Mutating a minibinder against an Asgard TIGR04076 family protein

The binder covered a largely hydrophobic surface on a TIGR04076 family protein from the Asgard group, made up of one helix face and the loops around it. All structures and binding effects were evaluated by computation, and none was measured.

Target sequence: MFEAWKVRVTVIKIFSPEDVFGHELHLPSGQKISKCSLFNEGDEFIIDSVMQQPEGFCGWAWRDLYKDIAVLFFGGNFAMGPGIQYTSCTDGKKPVCFKLERLEERATSGY

Starting binder: FNPDLTHEQQKAITLRFFDELGMLAQRDFMEGFVDDLIQTATLTPRQLFDVIAAAAFVVLGGDEELFERFKEDFN

Computed backbone of the complex, before any changes:
């Protein structure tokens, strides 16, 4: 029987292309590339299953965070210490940075 | 689940499962996934199994029969 704990995902920082490069980026069409619009800084998501992407969560970011979430969810740890991990989505032109925290509350669903 | 399985043994079981089914793209994905787990996380044998199994379920497309067969190889 496996043991699992809820994980809190917090959106810490959302960077624009201007933040990353010091200047605007545009698509070949001329359209300006803006910072991520799917998250707001301070957004929190409570993960109670590693088989279901949370409502309102970006699918690309879920893929990027999945391993770290699953490790914490099942009780594993990273170099930052017990129950803590920092990571980001893989969109290098407008990244979103996350804090992941294993909570003391046990997961209530299966995988 | 067999708690005496080492991390390397769990990797081998995982890769063999997908290889024998001819699911080579999934095998390659799982190889990178498991290698990253071993290199970056601190996991007991059981915790490693649980993470691997969750990922395997996803790459198996939610196929319950294959998922149960996958888990049986770790006994």
């Amino acid at each position: 029987m496996f043991e699992a704990w809820k994980v809190r995902v917090t959106v810490i920082k959302i960077f624009s292309p201007e933040d990353v490069f010091g200047h605007e980026l545009h698509l070949p069409s001329g359209q300006k590339i803006s910072k991520c619009s799917l998250f707001n800084e301070g957004d929190e998501f409570i993960i109670d299953s590693v088989m279901q992407q949370p409502e309102g969560f970006c699918g690309w970011a879920w893929r990027d965070l999945y391993k770290d979430i699953a490790v914490l969810f099942f009780g594993g740890n990273f170099a930052m210490g017990p129950g803590i991990q920092y990571t980001s989505c893989t969109d290098g032109k407008k990244p979103v940075c996350f804090k992941l925290e294993r909570l003391e509350e046990r997961a209530t669903s299966g995988y | 689940f067999n708690p005496d399985l080492t991390h390397e043994q769990q990797k081998a079981i995982t890769l063999r499962f997908f290889d024998e089914l001819g699911m080579l793209a999934q095998r390659d994905f799982m190889e990178g996934f498991v290698d990253d787990l071993i290199q970056t996380a601190t996991l007991t044998p059981r915790q490693l199994f649980d993470v691997i199994a969750a990922a395997a379920f996803v790459v198996l497309g939610g196929d319950e029969e294959l998922f149960e067969r996958f888990k049986e190889d770790f006994n």

The target helix presented Lys67, Ala70, Val71 and Phe74, followed by a loop from Gly75 to Phe78. Target Met1, Phe2, Met51 and Tyr111 completed the site. Every mutation below was in the binder and was made on the best design so far.

Mutant 1. Leu37 to Gln in helix 2, with Ala54 to Met and Phe57 to Leu in helix 3, sharply decreased predicted affinity. The original residues had rested against target Lys67, Phe74 and Tyr111, and Met51, respectively. No reliable complex was predicted, perhaps because methionine needed more room than alanine.

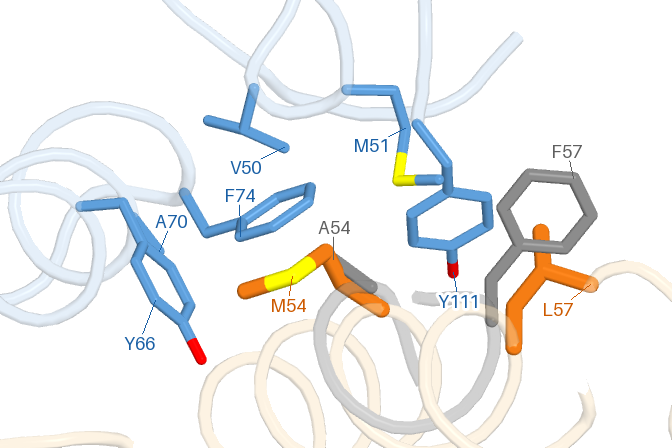
Ala54 to Met and Phe57 to Leu near target Met51, Phe74 and Tyr111, with old side chains gray, new ones orange and target residues blue. Throughout, dashed lines are the polar contacts of just the one model drawn; the description keeps to bonds found in a majority of the models.

Mutant 2. With Thr40 to Ile in helix 2 and Leu43 to Asp in the following loop, computed binding fell steeply, leaving no dependable pose. Isoleucine lacked the hydroxyl suited to hydrogen bonding with target Lys67. Aspartate put a charge where leucine had grazed target Val71 and Gly76.

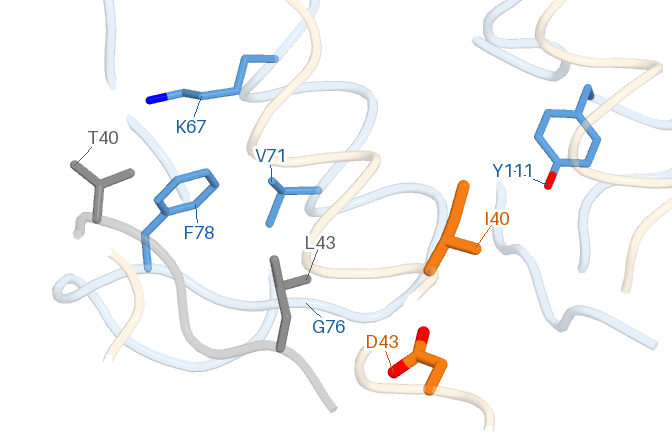
Thr40 to Ile and Leu43 to Asp, overlaid on the earlier pose, near target Lys67, Val71 and Gly76.

Mutant 3. Asp36 to Glu in helix 2 and Gln47 to Val in helix 3 caused a large decrease in predicted affinity. The binding mode became uncertain. Glutamate kept the charge behind the salt bridge to target Lys67, but valine could not replace glutamine's hydrogen bond to the target Gly75 backbone.

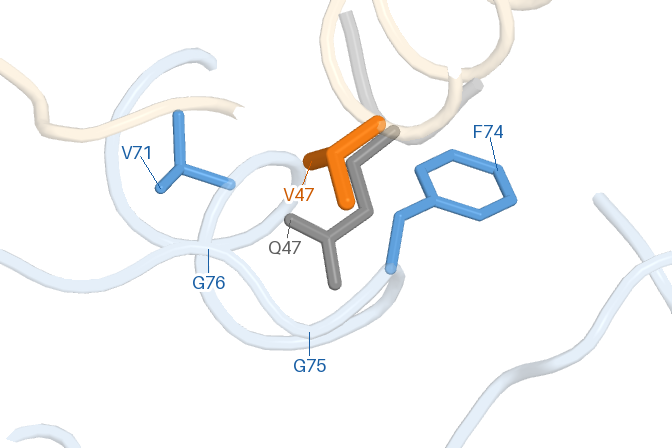
Gln47 to Val near target Phe74, Gly75 and Gly76.

Mutant 4. Leu37 to Tyr, Gln47 to Ser and Val51 to Trp sent computed binding far down, with no trustworthy placement. Binder Val51, in helix 3, had nestled against target Ala70, Val71 and Phe74, where tryptophan may have been too large. Serine may also have fallen short of target Gly75.

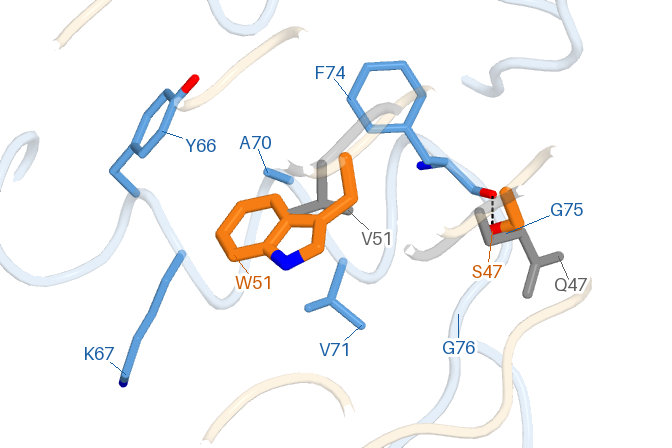
Val51 to Trp and Gln47 to Ser near target Ala70, Val71, Phe74 and Gly75.

Mutant 5. Predicted affinity decreased with Arg46 to Trp, Asp50 to Ile and Val58 to Tyr, all in helix 3. Arginine had lain against target Met1 and Phe2, aspartate against Phe74, and valine loosely beside Met51 and Tyr66. The pose was too uncertain to show why the added hydrophobic bulk did not help.

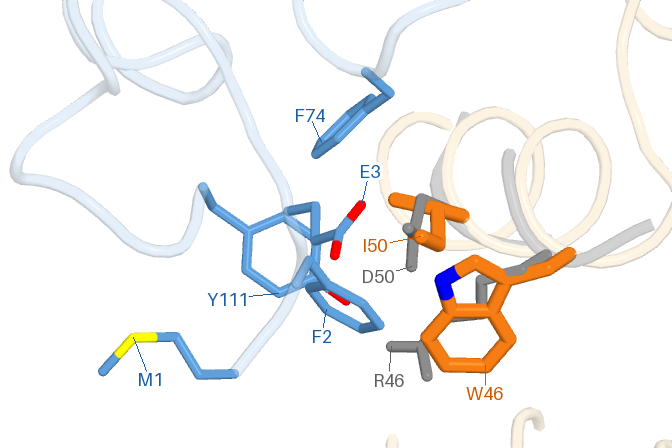
Asp50 to Ile and Arg46 to Trp near target Met1, Phe2 and Phe74.

Mutant 6. Asp36 to Glu, paired with Thr42 to Asn in the loop, lowered computed binding. Both the salt bridge to target Lys67 and the backbone hydrogen bond to target Asn77 survived, so the contacts did not explain the drop. Since Glu36 allowed a pose here, suspicion in mutant 3 shifted toward the loss of Gln47.

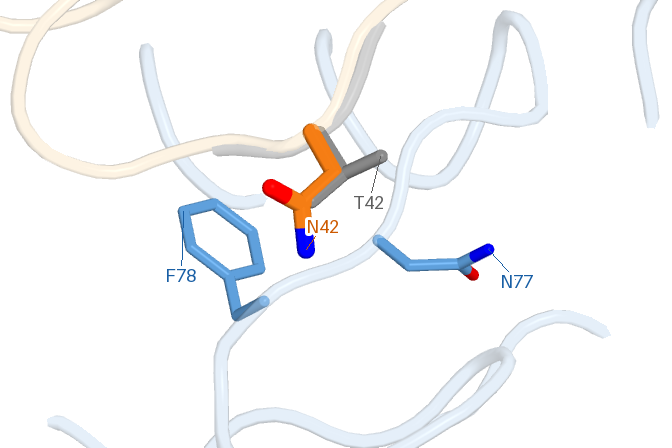
Thr42 to Asn beside target Asn77 and Phe78.

Mutant 7. Asp36 to Ser, Ala41 to Phe and Gln47 to Leu greatly decreased predicted affinity, and no convincing complex emerged. The mutations removed the side chains that bonded to target Lys67 and Gly75. They also placed a ring in the loop where alanine's methyl had fitted against target Val71 and Phe78.

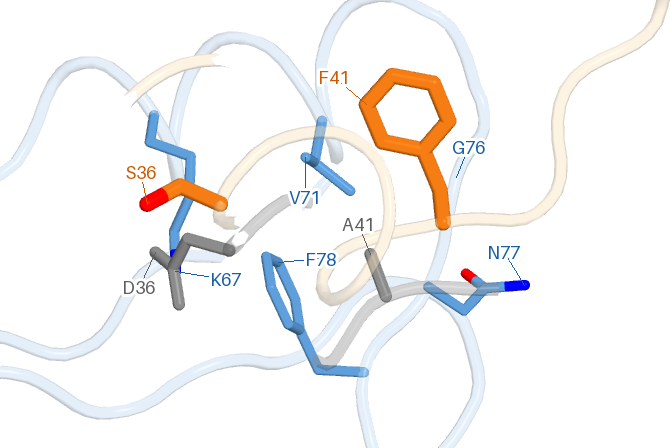
Ala41 to Phe and Asp36 to Ser, overlaid on the earlier pose, near target Lys67, Val71 and Phe78.

Mutant 8. Asp50 to Asn and Val58 to Leu raised computed binding, making this the best design so far. Neutral asparagine stayed on target Phe74 and added Phe2, while the longer leucine settled onto target Met51 and Tyr66. Either gain could have outweighed the contact lost between binder Val51 and target Val71.

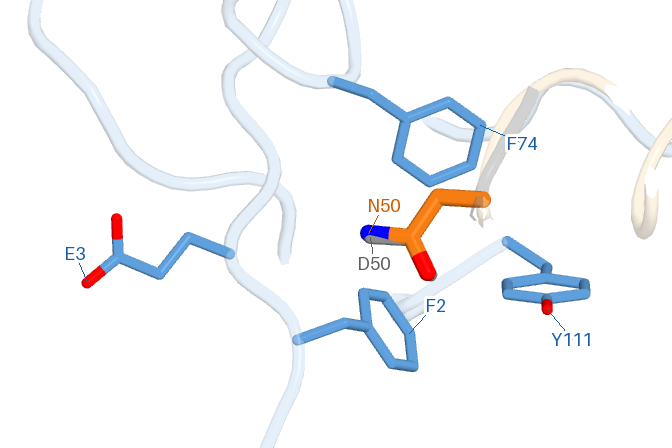
Asp50 to Asn near target Phe2, Glu3 and Phe74.

Mutant 9. Ala54 to Pro, with Lys71 to Val in helix 4, decreased predicted affinity. Proline added target Val50 and Tyr111 to alanine's Phe74 contact, and binder position 71 had no lasting contact in either form. Proline lacks a backbone NH, so strain in helix 3 may have offset the extra packing.

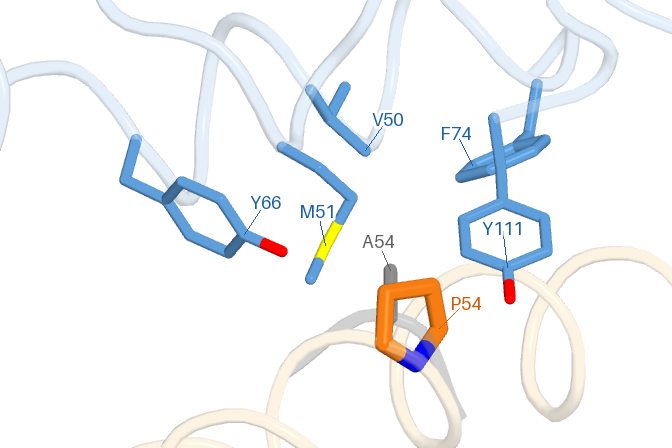
Ala54 to Pro near target Val50, Phe74 and Tyr111.

Mutant 10. Asn50 to Trp and Phe57 to Glu left computed binding about level, and neither was kept. Tryptophan met the same target rings as asparagine, Phe2 and Phe74. Glutamate retained target Met51 and added a hydrogen bond to Tyr111, suggesting that position 57 did not need an aromatic ring.

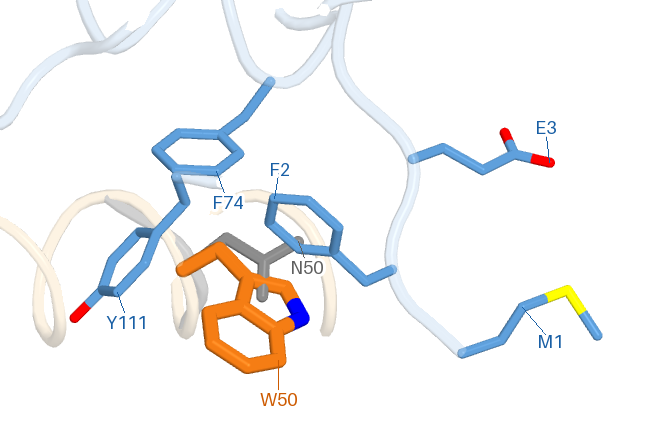
Asn50 to Trp near target Phe2 and Phe74.

Mutant 11. After Phe33 to His in helix 2 and Asn50 to Leu, predicted affinity decreased sharply. Histidine kept target Lys67 but lost Tyr66, whereas leucine preserved asparagine's contacts. Binder Val51 and Phe67 gained packing, but Thr40 lost its hydrogen bond to target Lys67, Ala54 left target Phe74, and Leu58 left target Met51. The binder seemed to have shifted.

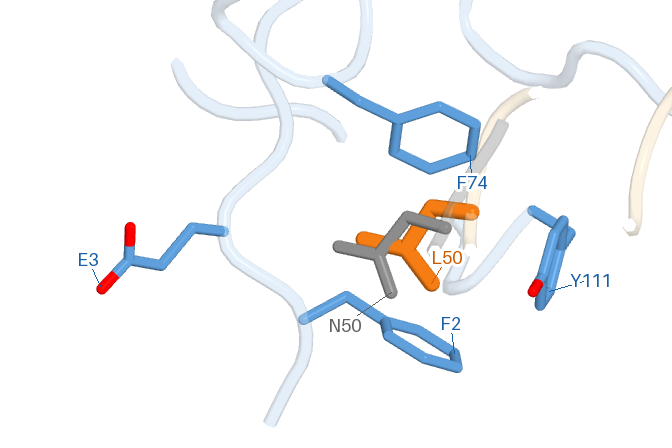
Asn50 to Leu near target Phe2 and Phe74.

Mutant 12. Computed binding went up with Ala54 to Ser and Phe57 to Lys, and both were carried forward. Serine, little larger than alanine, kept target Phe74, touched Tyr111 and hydrogen bonded to Tyr66. Lysine lay against target Met51 and Tyr111, probably using its long hydrocarbon stem. Binder Thr40 also gained contact with target Phe78.

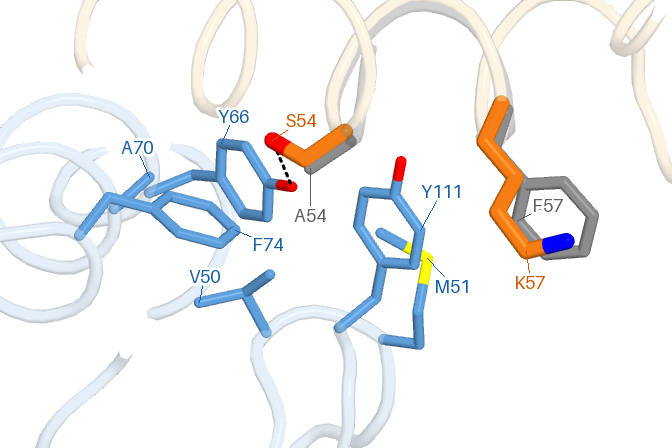
Ala54 to Ser and Phe57 to Lys near target Met51, Tyr66, Phe74 and Tyr111.

Mutant 13. Gln47 to Phe and Ser54 to His produced a large fall in predicted affinity and no credible pose. Phenylalanine could not hydrogen bond to target Gly75. Histidine may have crowded the space that serine occupied among target Tyr66, Phe74 and Tyr111.

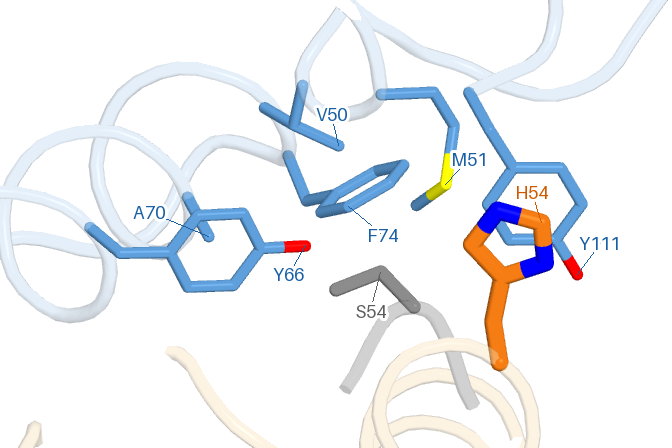
Ser54 to His, overlaid on the earlier pose, near target Tyr66, Phe74 and Tyr111.

Mutant 14. Leu24 to Glu in helix 2, Thr42 to Ile and Leu58 to Gln increased predicted affinity, giving a new best design so far. Isoleucine kept the backbone bond to target Asn77 and added packing against Asn77 and Phe78, although binder Thr40 lost its Phe78 contact. Glutamine preserved leucine's packing on target Met51 and Tyr66, and its amide offered the tyrosine a hydrogen bond. Position 24 stayed out of regular contact.

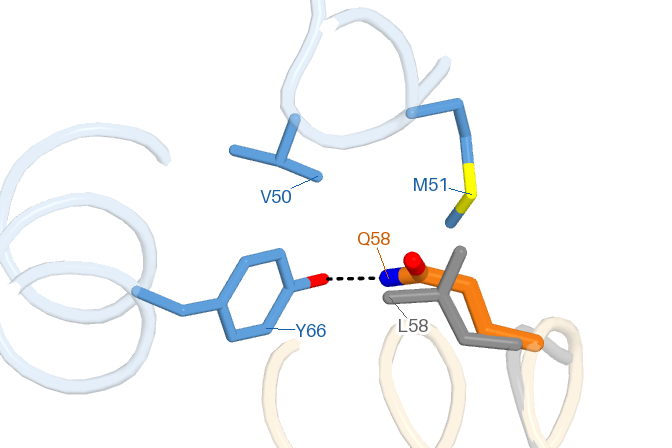
Leu58 to Gln near target Val50, Met51 and Tyr66.

Mutant 15. Leu37 to Trp and Ala41 to Tyr drove computed binding far down. Leucine had flanked target Lys67, and alanine had sat against target Val71 and Phe78. No reliable pose remained, plausibly because the two large rings did not fit.

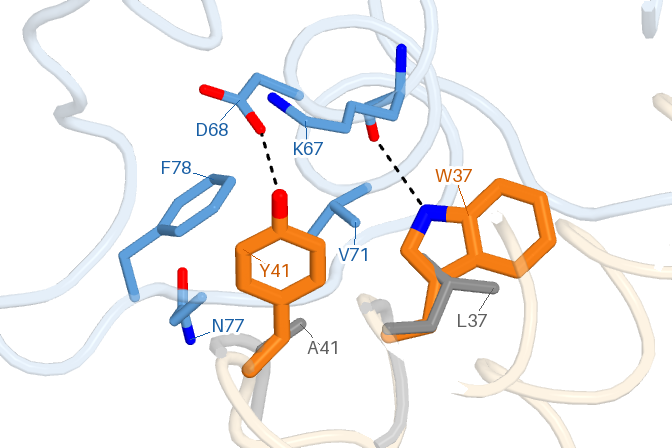
Ala41 to Tyr and Leu37 to Trp near target Lys67, Val71 and Phe78.

Mutant 16. Predicted affinity dropped heavily with Ala41 to Arg, Ala53 to Glu and Phe67 to Gly, and the placement was unresolved. Arginine brought bulk and charge toward target Val71 and Phe78. Glutamate replaced a helix 3 alanine that had brushed target Tyr111, while glycine removed the helix 4 ring resting on that tyrosine.

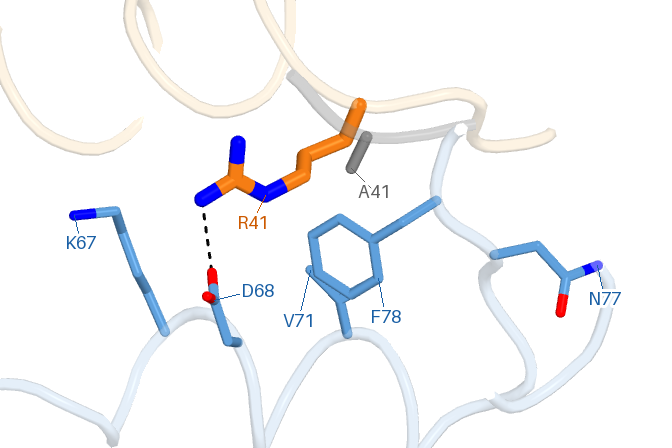
Ala41 to Arg near target Val71, Asn77 and Phe78.

Mutant 17. Ile42 to His and Ser54 to Gly greatly reduced computed binding. Histidine kept the backbone bond to target Asn77 but lost isoleucine's packing. Glycine gave up the hydrogen bond to target Tyr66 and the Phe74 contact, and may have loosened the helix. Binder Val51 and Lys57 also parted from target Val71 and Tyr111, respectively.

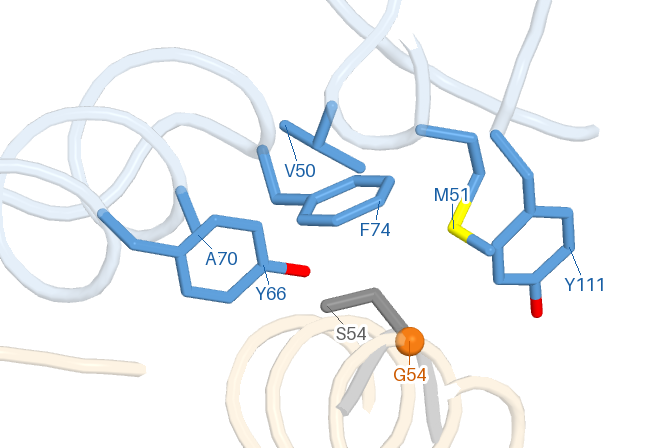
Ser54 to Gly near target Met51, Tyr66, Phe74 and Tyr111.

Mutant 18. Phe33 to Ser and Ala41 to Val brought a steep decrease in predicted affinity, with no well-defined complex. Serine removed the ring covering target Tyr66 and Lys67. Even valine may have been too wide beside target Val71 and Phe78, though the two effects could not be separated.

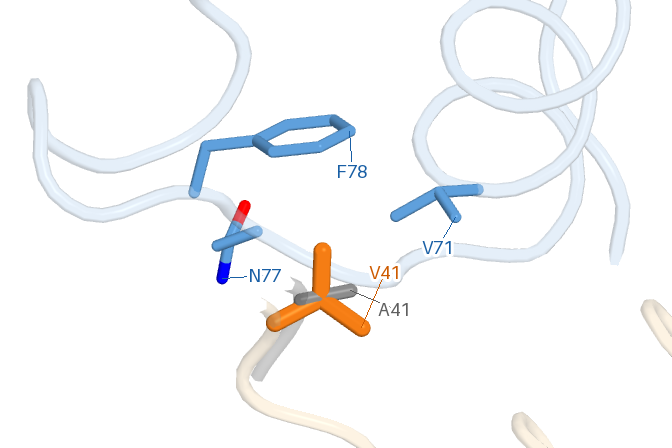
Ala41 to Val near target Val71, Asn77 and Phe78.

Mutant 14 was the best design overall, with a confidently modelled interface and far higher predicted affinity than the start. It carried Glu24, Ile42, Asn50, Ser54, Lys57 and Gln58.

Final binder: FNPDLTHEQQKAITLRFFDELGMEAQRDFMEGFVDDLIQTAILTPRQLFNVIASAAKQVLGGDEELFERFKEDFN

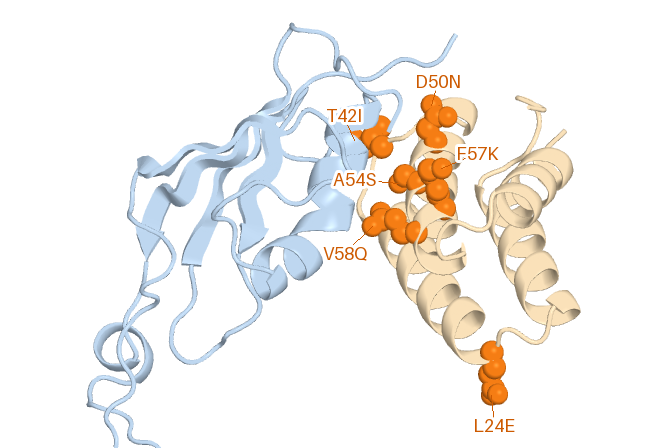
The final complex, with the target pale blue, the binder pale orange and side chains that differ from the start as orange spheres.

Because mutations always came in groups, the preferences at single positions remained inferences. The predictions favored surrounding target Lys67 with an acid at binder position 36, a hydroxyl at 40, and hydrophobic Phe33 and Leu37. Along the target loop, they favored tiny Ala41, a backbone bond and hydrophobic packing from Ile42, and Gln47 reaching the Gly75 backbone.

On helix 3, they favored compact Val51 against the target helix and neutral Asn50 beside target Phe74. Small Ser54 and longer Gln58 supplied hydrogen bonds to target Tyr66, while binder Lys57 and Phe67 covered target Tyr111.

Computed binding fell in every mutant that enlarged Ala41, replaced Gln47, Phe33 or Leu37, or put proline, glycine or a bulky residue at position 54. The predictions favored avoiding those changes and choosing close-fitting side chains, with polar groups where the target offered a partner.